Minibinder variants against a mycobacterial LuxR-type protein

The target is an HTH luxR-type domain-containing protein from Mycobacteriaceae.

Target sequence: MHVVPLATPADQRSAAKALVMIIDPEQEHEPPKMLIRRLFGLTNAEADVALRVINGEGLKPIAADLALSTATVKAHLRHILEKTDTHRQAELVRLLLAILL

Starting binder: SIYIVIPLRDNLYKVRMLASGGEPQVYDVSLDQLENVLLNFVDRYVKDEKVRERGRERAKEAVEIIKSLQ

Structure prediction before any mutation:
């Protein structure tokens, strides 16, 4: 069970934290990309961006690696944040690491 | 099988649940609905009896943790 902080320090109104529960992790093996696509309804391109973001890659290297403009990568990141109910890249990284690790 | 509980605002939570081989189930629920939603998911989609009973206990603990964060 993982309790994941989502709020910034400036937003003290609620201790906004996600709870992640994994049941039977040894029974099923699914590639990380497929899991986050199914769980959050990500497109293939969005999942590719998300996985690189959690590895600590900056937007320019991601754009180069995927043969996309930085504007396109930023648009994907915005959609990922919307689909995951996160507001900042740091929140997204914490949430996805709790799911995948 | 996995579930995620995300607070949206006062007394409103988004619950994302994914069973092995299934489609995601997504609900916006109040705190008083949360335990039943999680227990129904565990009861329906966790097949091993021992894992299912532990999953029920964990779901109740999850709800208590979320209550303590208020």
């Amino acid at each position: 069970m993982h309790v994941v902080p989502l709020a910034t320090p400036a937003d003290q109104r609620s201790a906004a934290k996600a709870l992640v529960m994994i049941i039977d992790p040894e029974q099923e093996h699914e590639p990380p990309k497929m899991l986050i696509r199914r769980l959050f309804g990500l497109t293939n391109a969005e999942a590719d961006v998300a996985l690189r973001v959690i590895n600590g890659e900056g937007l320019k290297p991601i754009a180069a690696d995927l043969a996309l403009s930085t504007a396109t990568v930023k648009a994907h990141l915005r959609h990922i944040l919307e689909k995951t109910d996160t507001h900042r890249q740091a929140e997204l990284v914490r949430l996805l690491l709790a799911i995948l690790l | 099988s996995i579930y995620i509980v995300i607070p949206l605002r006062d007394n409103l939570y988004k619950v994302r649940m994914l069973a092995s081989g299934g489609e995601p189930q997504v609900y916006d629920v109040s705190l008083d609905q949360l335990e039943n939603v999680l227990l129904n998911f565990v009861d329906r989609y966790v097949k091993d009896e021992k894992v299912r009973e532990r999953g029920r206990e964990r779901a109740k603990e999850a709800v208590e943790i979320i209550k303590s964060l208020q």

All structures and binding effects described here are computed predictions, not measurements.

1. The starting binder is the first template, the best design so far. P24→A alters a binder loop residue that grazes target R38 and L39. With this mutation, the target is predicted to find the binder a far looser partner. No reliable complex emerges, and the template stays. The rigid proline may help shape the loop.

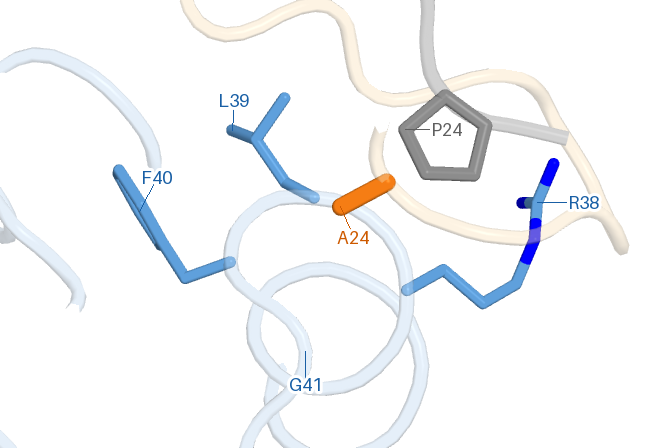
P24→A laid onto the template's pose near target R38 and L39, with the old side chain gray, the new orange and target residues blue. Only one of the repeated predictions is pictured each time, with dashes for its possible hydrogen bonds; some don't hold up in repeat predictions, and the text doesn't count them.

2. S1→T adds a methyl group at the start of the binder's first strand, whose backbone hydrogen-bonds to that of target I23. Predicted affinity sinks far below the template's. T1 keeps the bond and packs against I23, but binder I2 trades target V20, I22 and L39 for L35. The branched side chain may unsettle its neighbour's packing. S1 stays.

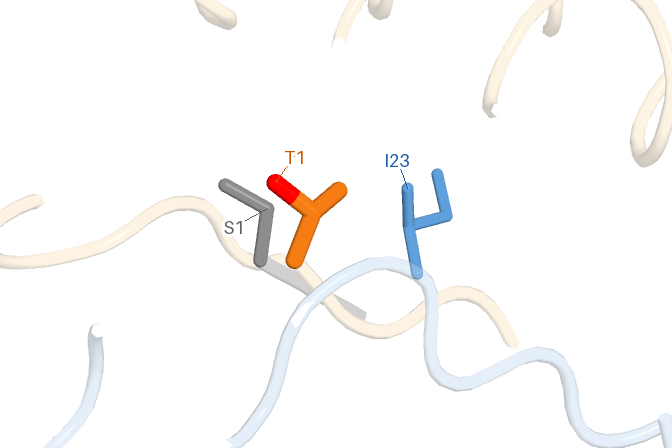
S1→T beside target I23.

3. Y3→W and I4→V change the first strand together. Binder Y3 pairs its backbone with target M21 and rests on M21 and I23, while I4 meets target V20, L39, F40 and I99. Against the template, this variant wins on predicted affinity. W3 preserves the tyrosine's contacts, V4 retains only I99, and binder V46 and A62 lose their packing on target I23 and L19, respectively. The contacts do not explain the gain, and this comparison cannot separate the mutations. Both pass into the new template.

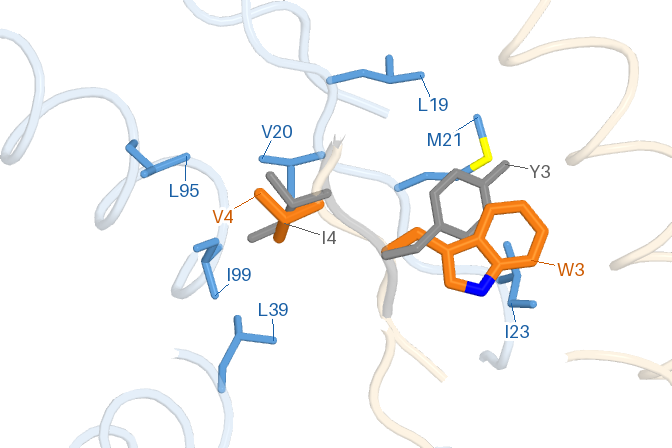
Y3→W and I4→V among target V20, M21, I23, L39 and I99.

4. A62→D places a charge in the binder's second helix, where alanine lies at the edge of contact with target L19 and M21. The target is expected to hold this variant much more loosely. D62 presses against L19, so the likely cost is stripping water from a carboxylate beside a nonpolar surface. The template keeps A62.

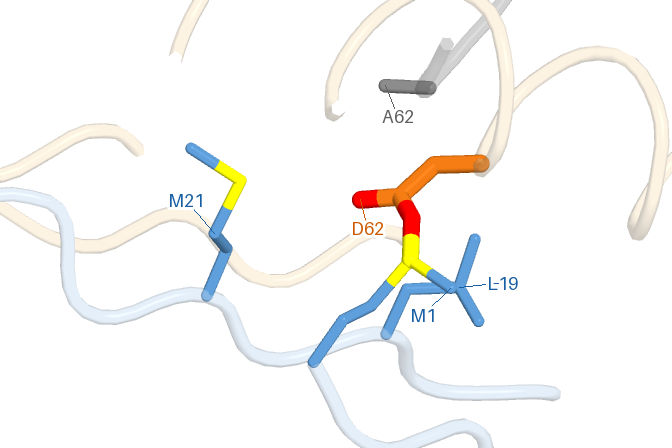
A62→D near target M1, L19 and M21.

5. W3→L is combined with R16→L. Binder W3 covers target M21 and I23. R16, on the binder's second strand, hydrogen-bonds to the backbone of target L39 and K83, lies against F40 and forms a salt bridge with D85. Computed affinity falls far below the template's, and the variant, which has no dependable pose, is dropped. Leucine cannot supply arginine's polar interactions, a plausible cause, although losing the aromatic ring may contribute.

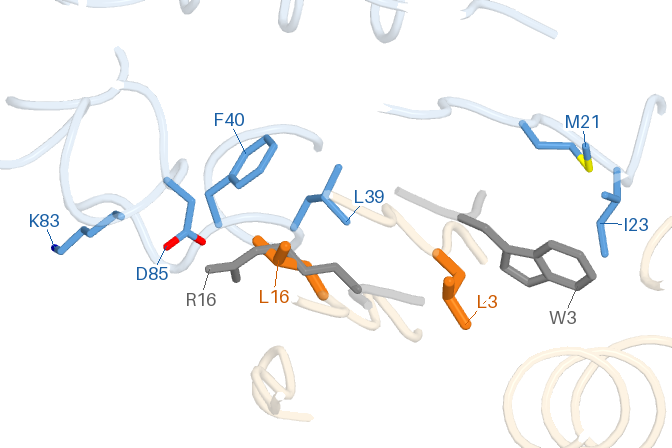
W3→L and R16→L laid onto the template's pose, with target M21, I23, F40 and D85.

6. S1→Q and P7→R put longer side chains on the first strand. In the template, S1 pairs with and touches target I23, and P7 rests against target K17. The variant loses heavily on predicted affinity and is set aside. Its placement on the target is uncertain. Arginine might be repelled by K17, or position 1 might resist a larger residue.

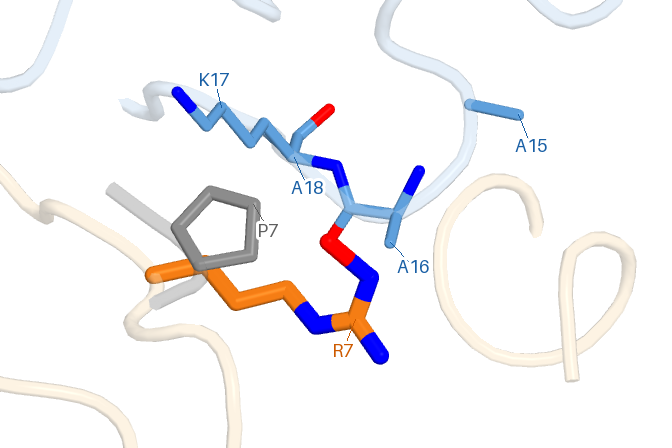
P7→R beside target A16, K17 and A18.

7. I2→V and L8→T shorten two first-strand residues. Binder I2 sits among target I22, L39 and I99, and L8 leans on target D85. The target is predicted to find this a much looser partner. V2 and T8 only skim the surface, and binder R58 replaces I65 against target M1. The smaller side chains probably leave space unfilled, though their shares of the loss are unknown. Neither is kept.

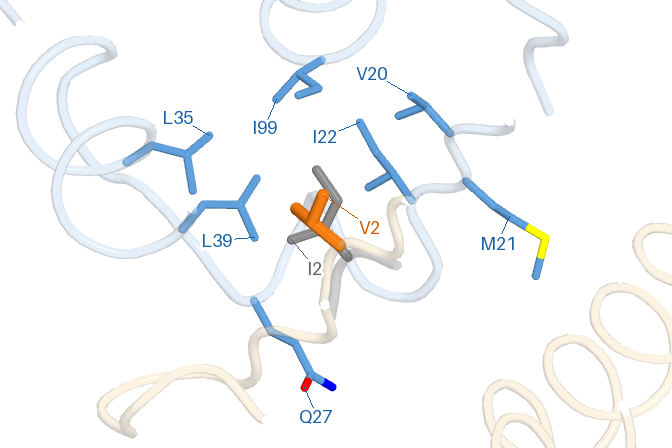
I2→V among target I22, L35, L39 and I99.

8. S1→H changes the binder residue paired with target I23, while I66→E changes a second-helix residue lying against target L19. Modelled affinity drops far below that of the template, which stays. Both new residues keep those contacts. Binder V46 gains target I23, but W3 loses it, and binder I65 leaves target M1. Charge beside L19 and bulk at position 1 are both plausible liabilities.

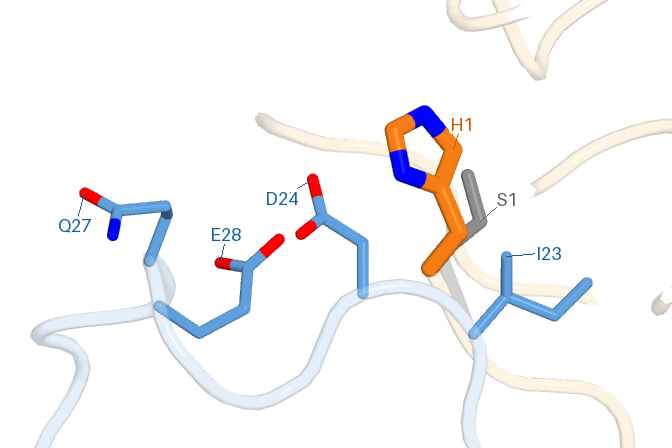
S1→H near target I23, D24, Q27 and E28.

9. W3→I and P7→A remove the binder rings that rest on target M21 and I23 and on K17, respectively. Against the template, the variant loses on predicted affinity. The strand slips by one residue, so that the backbones of binder I2 and V4 pair with target I23 and M21, and I3 turns toward target L35. Either ring may help set the strand's register, and both are retained.

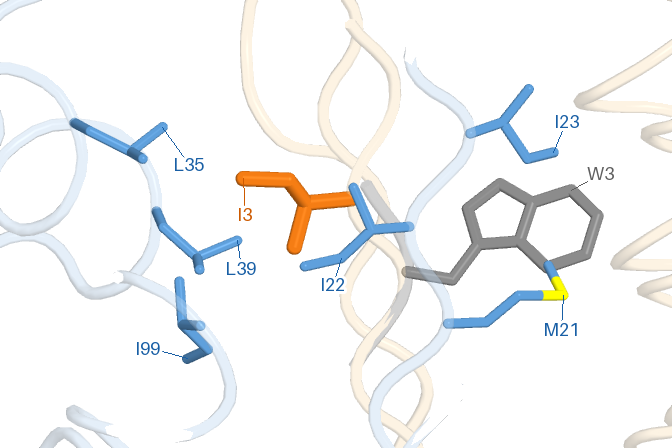
W3→I with target M21, I23 and L35.

10. E61→R reverses a charge on the binder's second helix, at a site that just brushes target M1. The target is expected to find this variant a looser partner. R61 remains marginal to the interface, and binder R58 gains a hydrogen bond to the backbone of target I22. These contacts leave the decline unexplained. E61 stays.

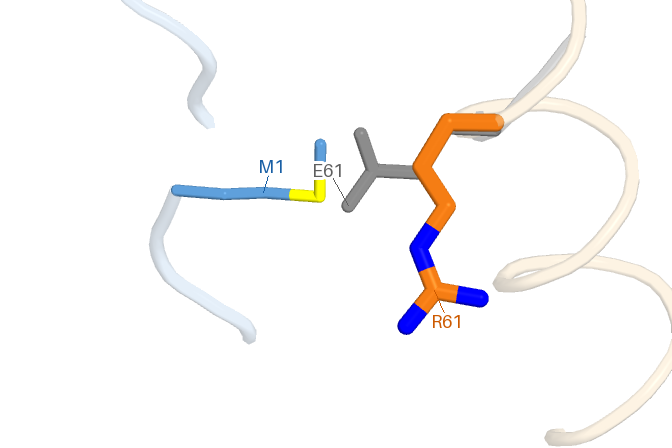
E61→R near target M1.

11. R16→V and L18→M alter the second strand. Binder R16 engages target L39, F40, K83 and D85, and L18 lies across target R38 and L39. Predicted affinity sinks far below the template's. No trustworthy pose is found, and the variant is dropped. As in variant 5, losing arginine's salt bridge and hydrogen bonds is a likely cause, but neither variant isolates it.

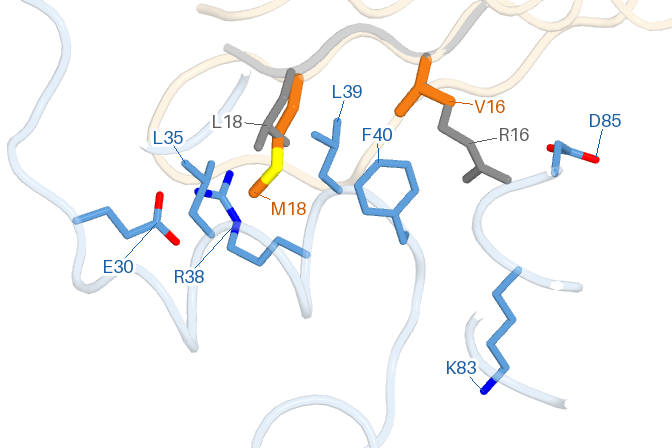
R16→V and L18→M laid onto the template's pose, with target R38, L39, F40 and D85.

12. V5→I adds one carbon to a first-strand residue whose backbone pairs with target L19. The variant beats the template on predicted affinity. I5 keeps the pairing and now packs against L19, as does binder I65. The extra reach seems to complete a hydrophobic cluster while preserving the β-branching that suits a strand. This variant becomes the template.

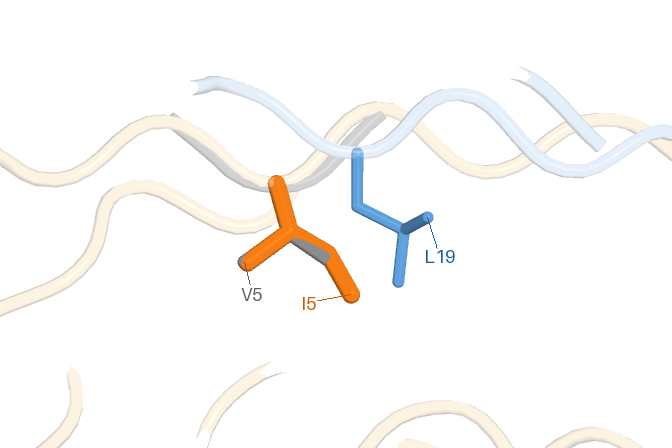
V5→I beside target L19.

13. K14→R, on the second strand, accompanies A62→D. Binder K14 makes only glancing contact with target D85, as A62 does with target L19 and M21. The target is predicted to hold this variant more loosely. R14 forms a salt bridge with D85, but binder I5 and I65 lose L19, and R58 loses target I23. Disruption of nonpolar packing by aspartate may outweigh the new ion pair. Neither mutation is carried forward.

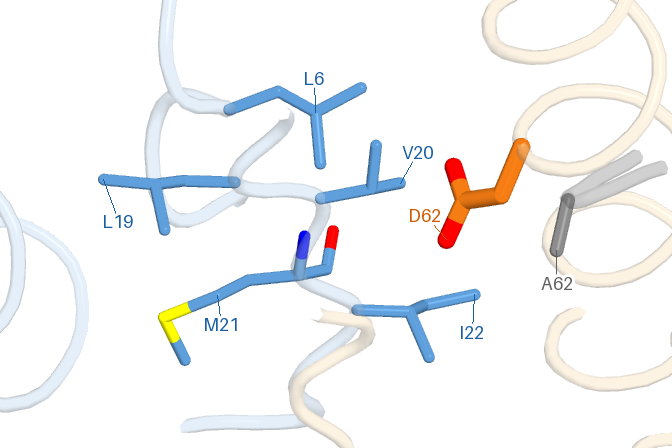
A62→D near target L19, M21 and I22.

14. W3→Y is paired with A62→D, changing the binder's ring over target M21 and I23 and its alanine near target L19. Computed affinity falls below that of the template, which stays. Y3 keeps the tryptophan's contacts, and D62 sits against L19. Binder I2 and V4 gain target V20, V46 replaces R58 on target I23, and L69 loses target V3. A poorly hydrated carboxylate is again the suspect.

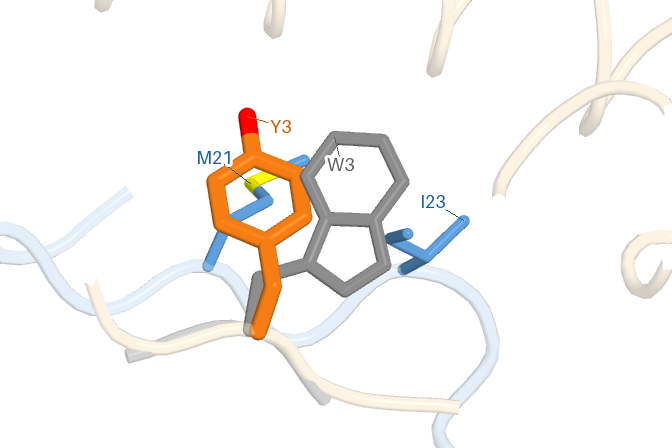
W3→Y over target M21 and I23.

15. W3→Y alone exchanges the binder's ring on target M21 and I23. Against the template, the variant roughly ties on predicted affinity, and W3 stays. Y3 makes the same contacts, with some gains and losses elsewhere, so either ring appears to serve. This points to A62→D as the cost in variant 14. It also hints that I4→V supplies the gain in variant 3, although the background now differs.

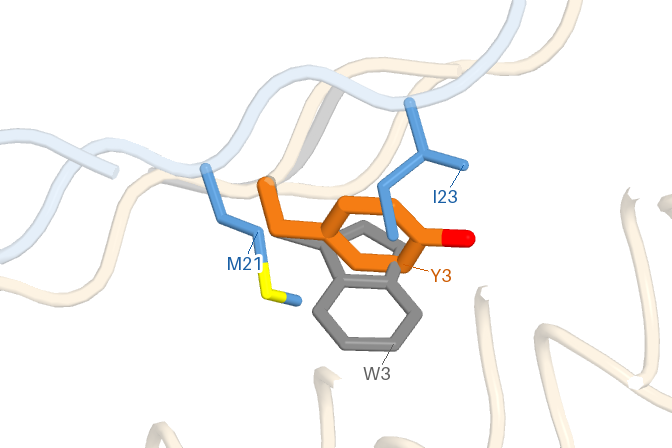
W3→Y beside target M21 and I23.

16. I5→L and P24→M change the binder strand residue that pairs with and packs against target L19, and the loop residue resting on target R38. The target is expected to find this a far looser partner. No reliable complex is obtained, and the template stands. Losing β-branching may matter, but variant 1 suggests that removing the proline could suffice.

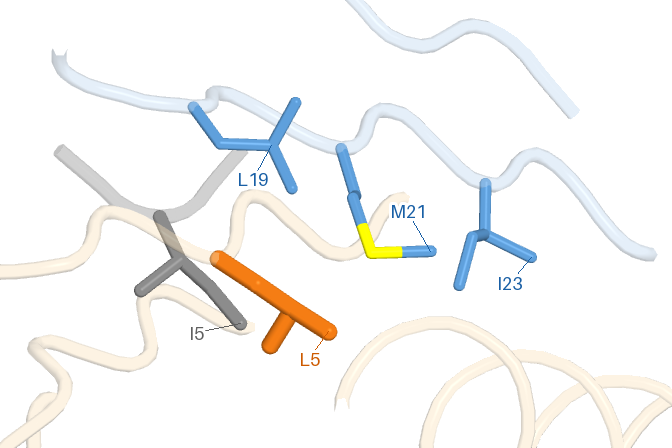
I5→L near target L19, M21 and I23.

The best design by prediction is variant 12, which carries Y3→W, I4→V and V5→I and has a confidently modelled interface.

Final binder: SIWVIIPLRDNLYKVRMLASGGEPQVYDVSLDQLENVLLNFVDRYVKDEKVRERGRERAKEAVEIIKSLQ

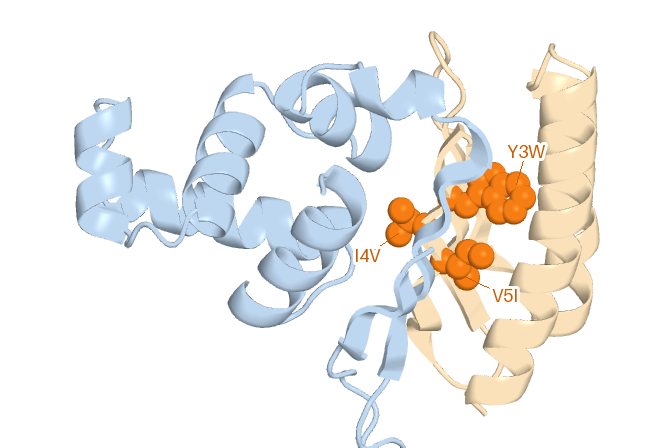
The final complex, with the target pale blue, the binder pale orange and the side chains changed by Y3→W, I4→V and V5→I as orange spheres.

The predictions favor a binder strand whose positions 1, 3 and 5 pair, backbone to backbone, with target I23, M21 and L19. Along it they favor a small serine at 1, either tryptophan or tyrosine at 3, and isoleucine at 5, the only mutation that improves the model on its own. Binder I2 and V4 supply nonpolar contact with target I99, and the smaller valine appears sufficient at 4. Around target L19, the preferred surroundings are uncharged, with binder A62, I65 and I66 joining I5.

Beyond that strand, the favored designs keep binder R16 for its polar links to target L39, K83 and D85, L18 against target R38 and L39, and P24 in the loop. Support for binder I2, P7, L8, R16, L18 and I66 comes only from paired mutations and is less certain. The predictions argue against acidic residues near target L19, larger side chains at position 1, arginine at 61 and replacement of P24, and more tentatively against aliphatic residues at 3 or 16. An added contact, even a salt bridge, does not ensure better predicted binding when existing packing is lost.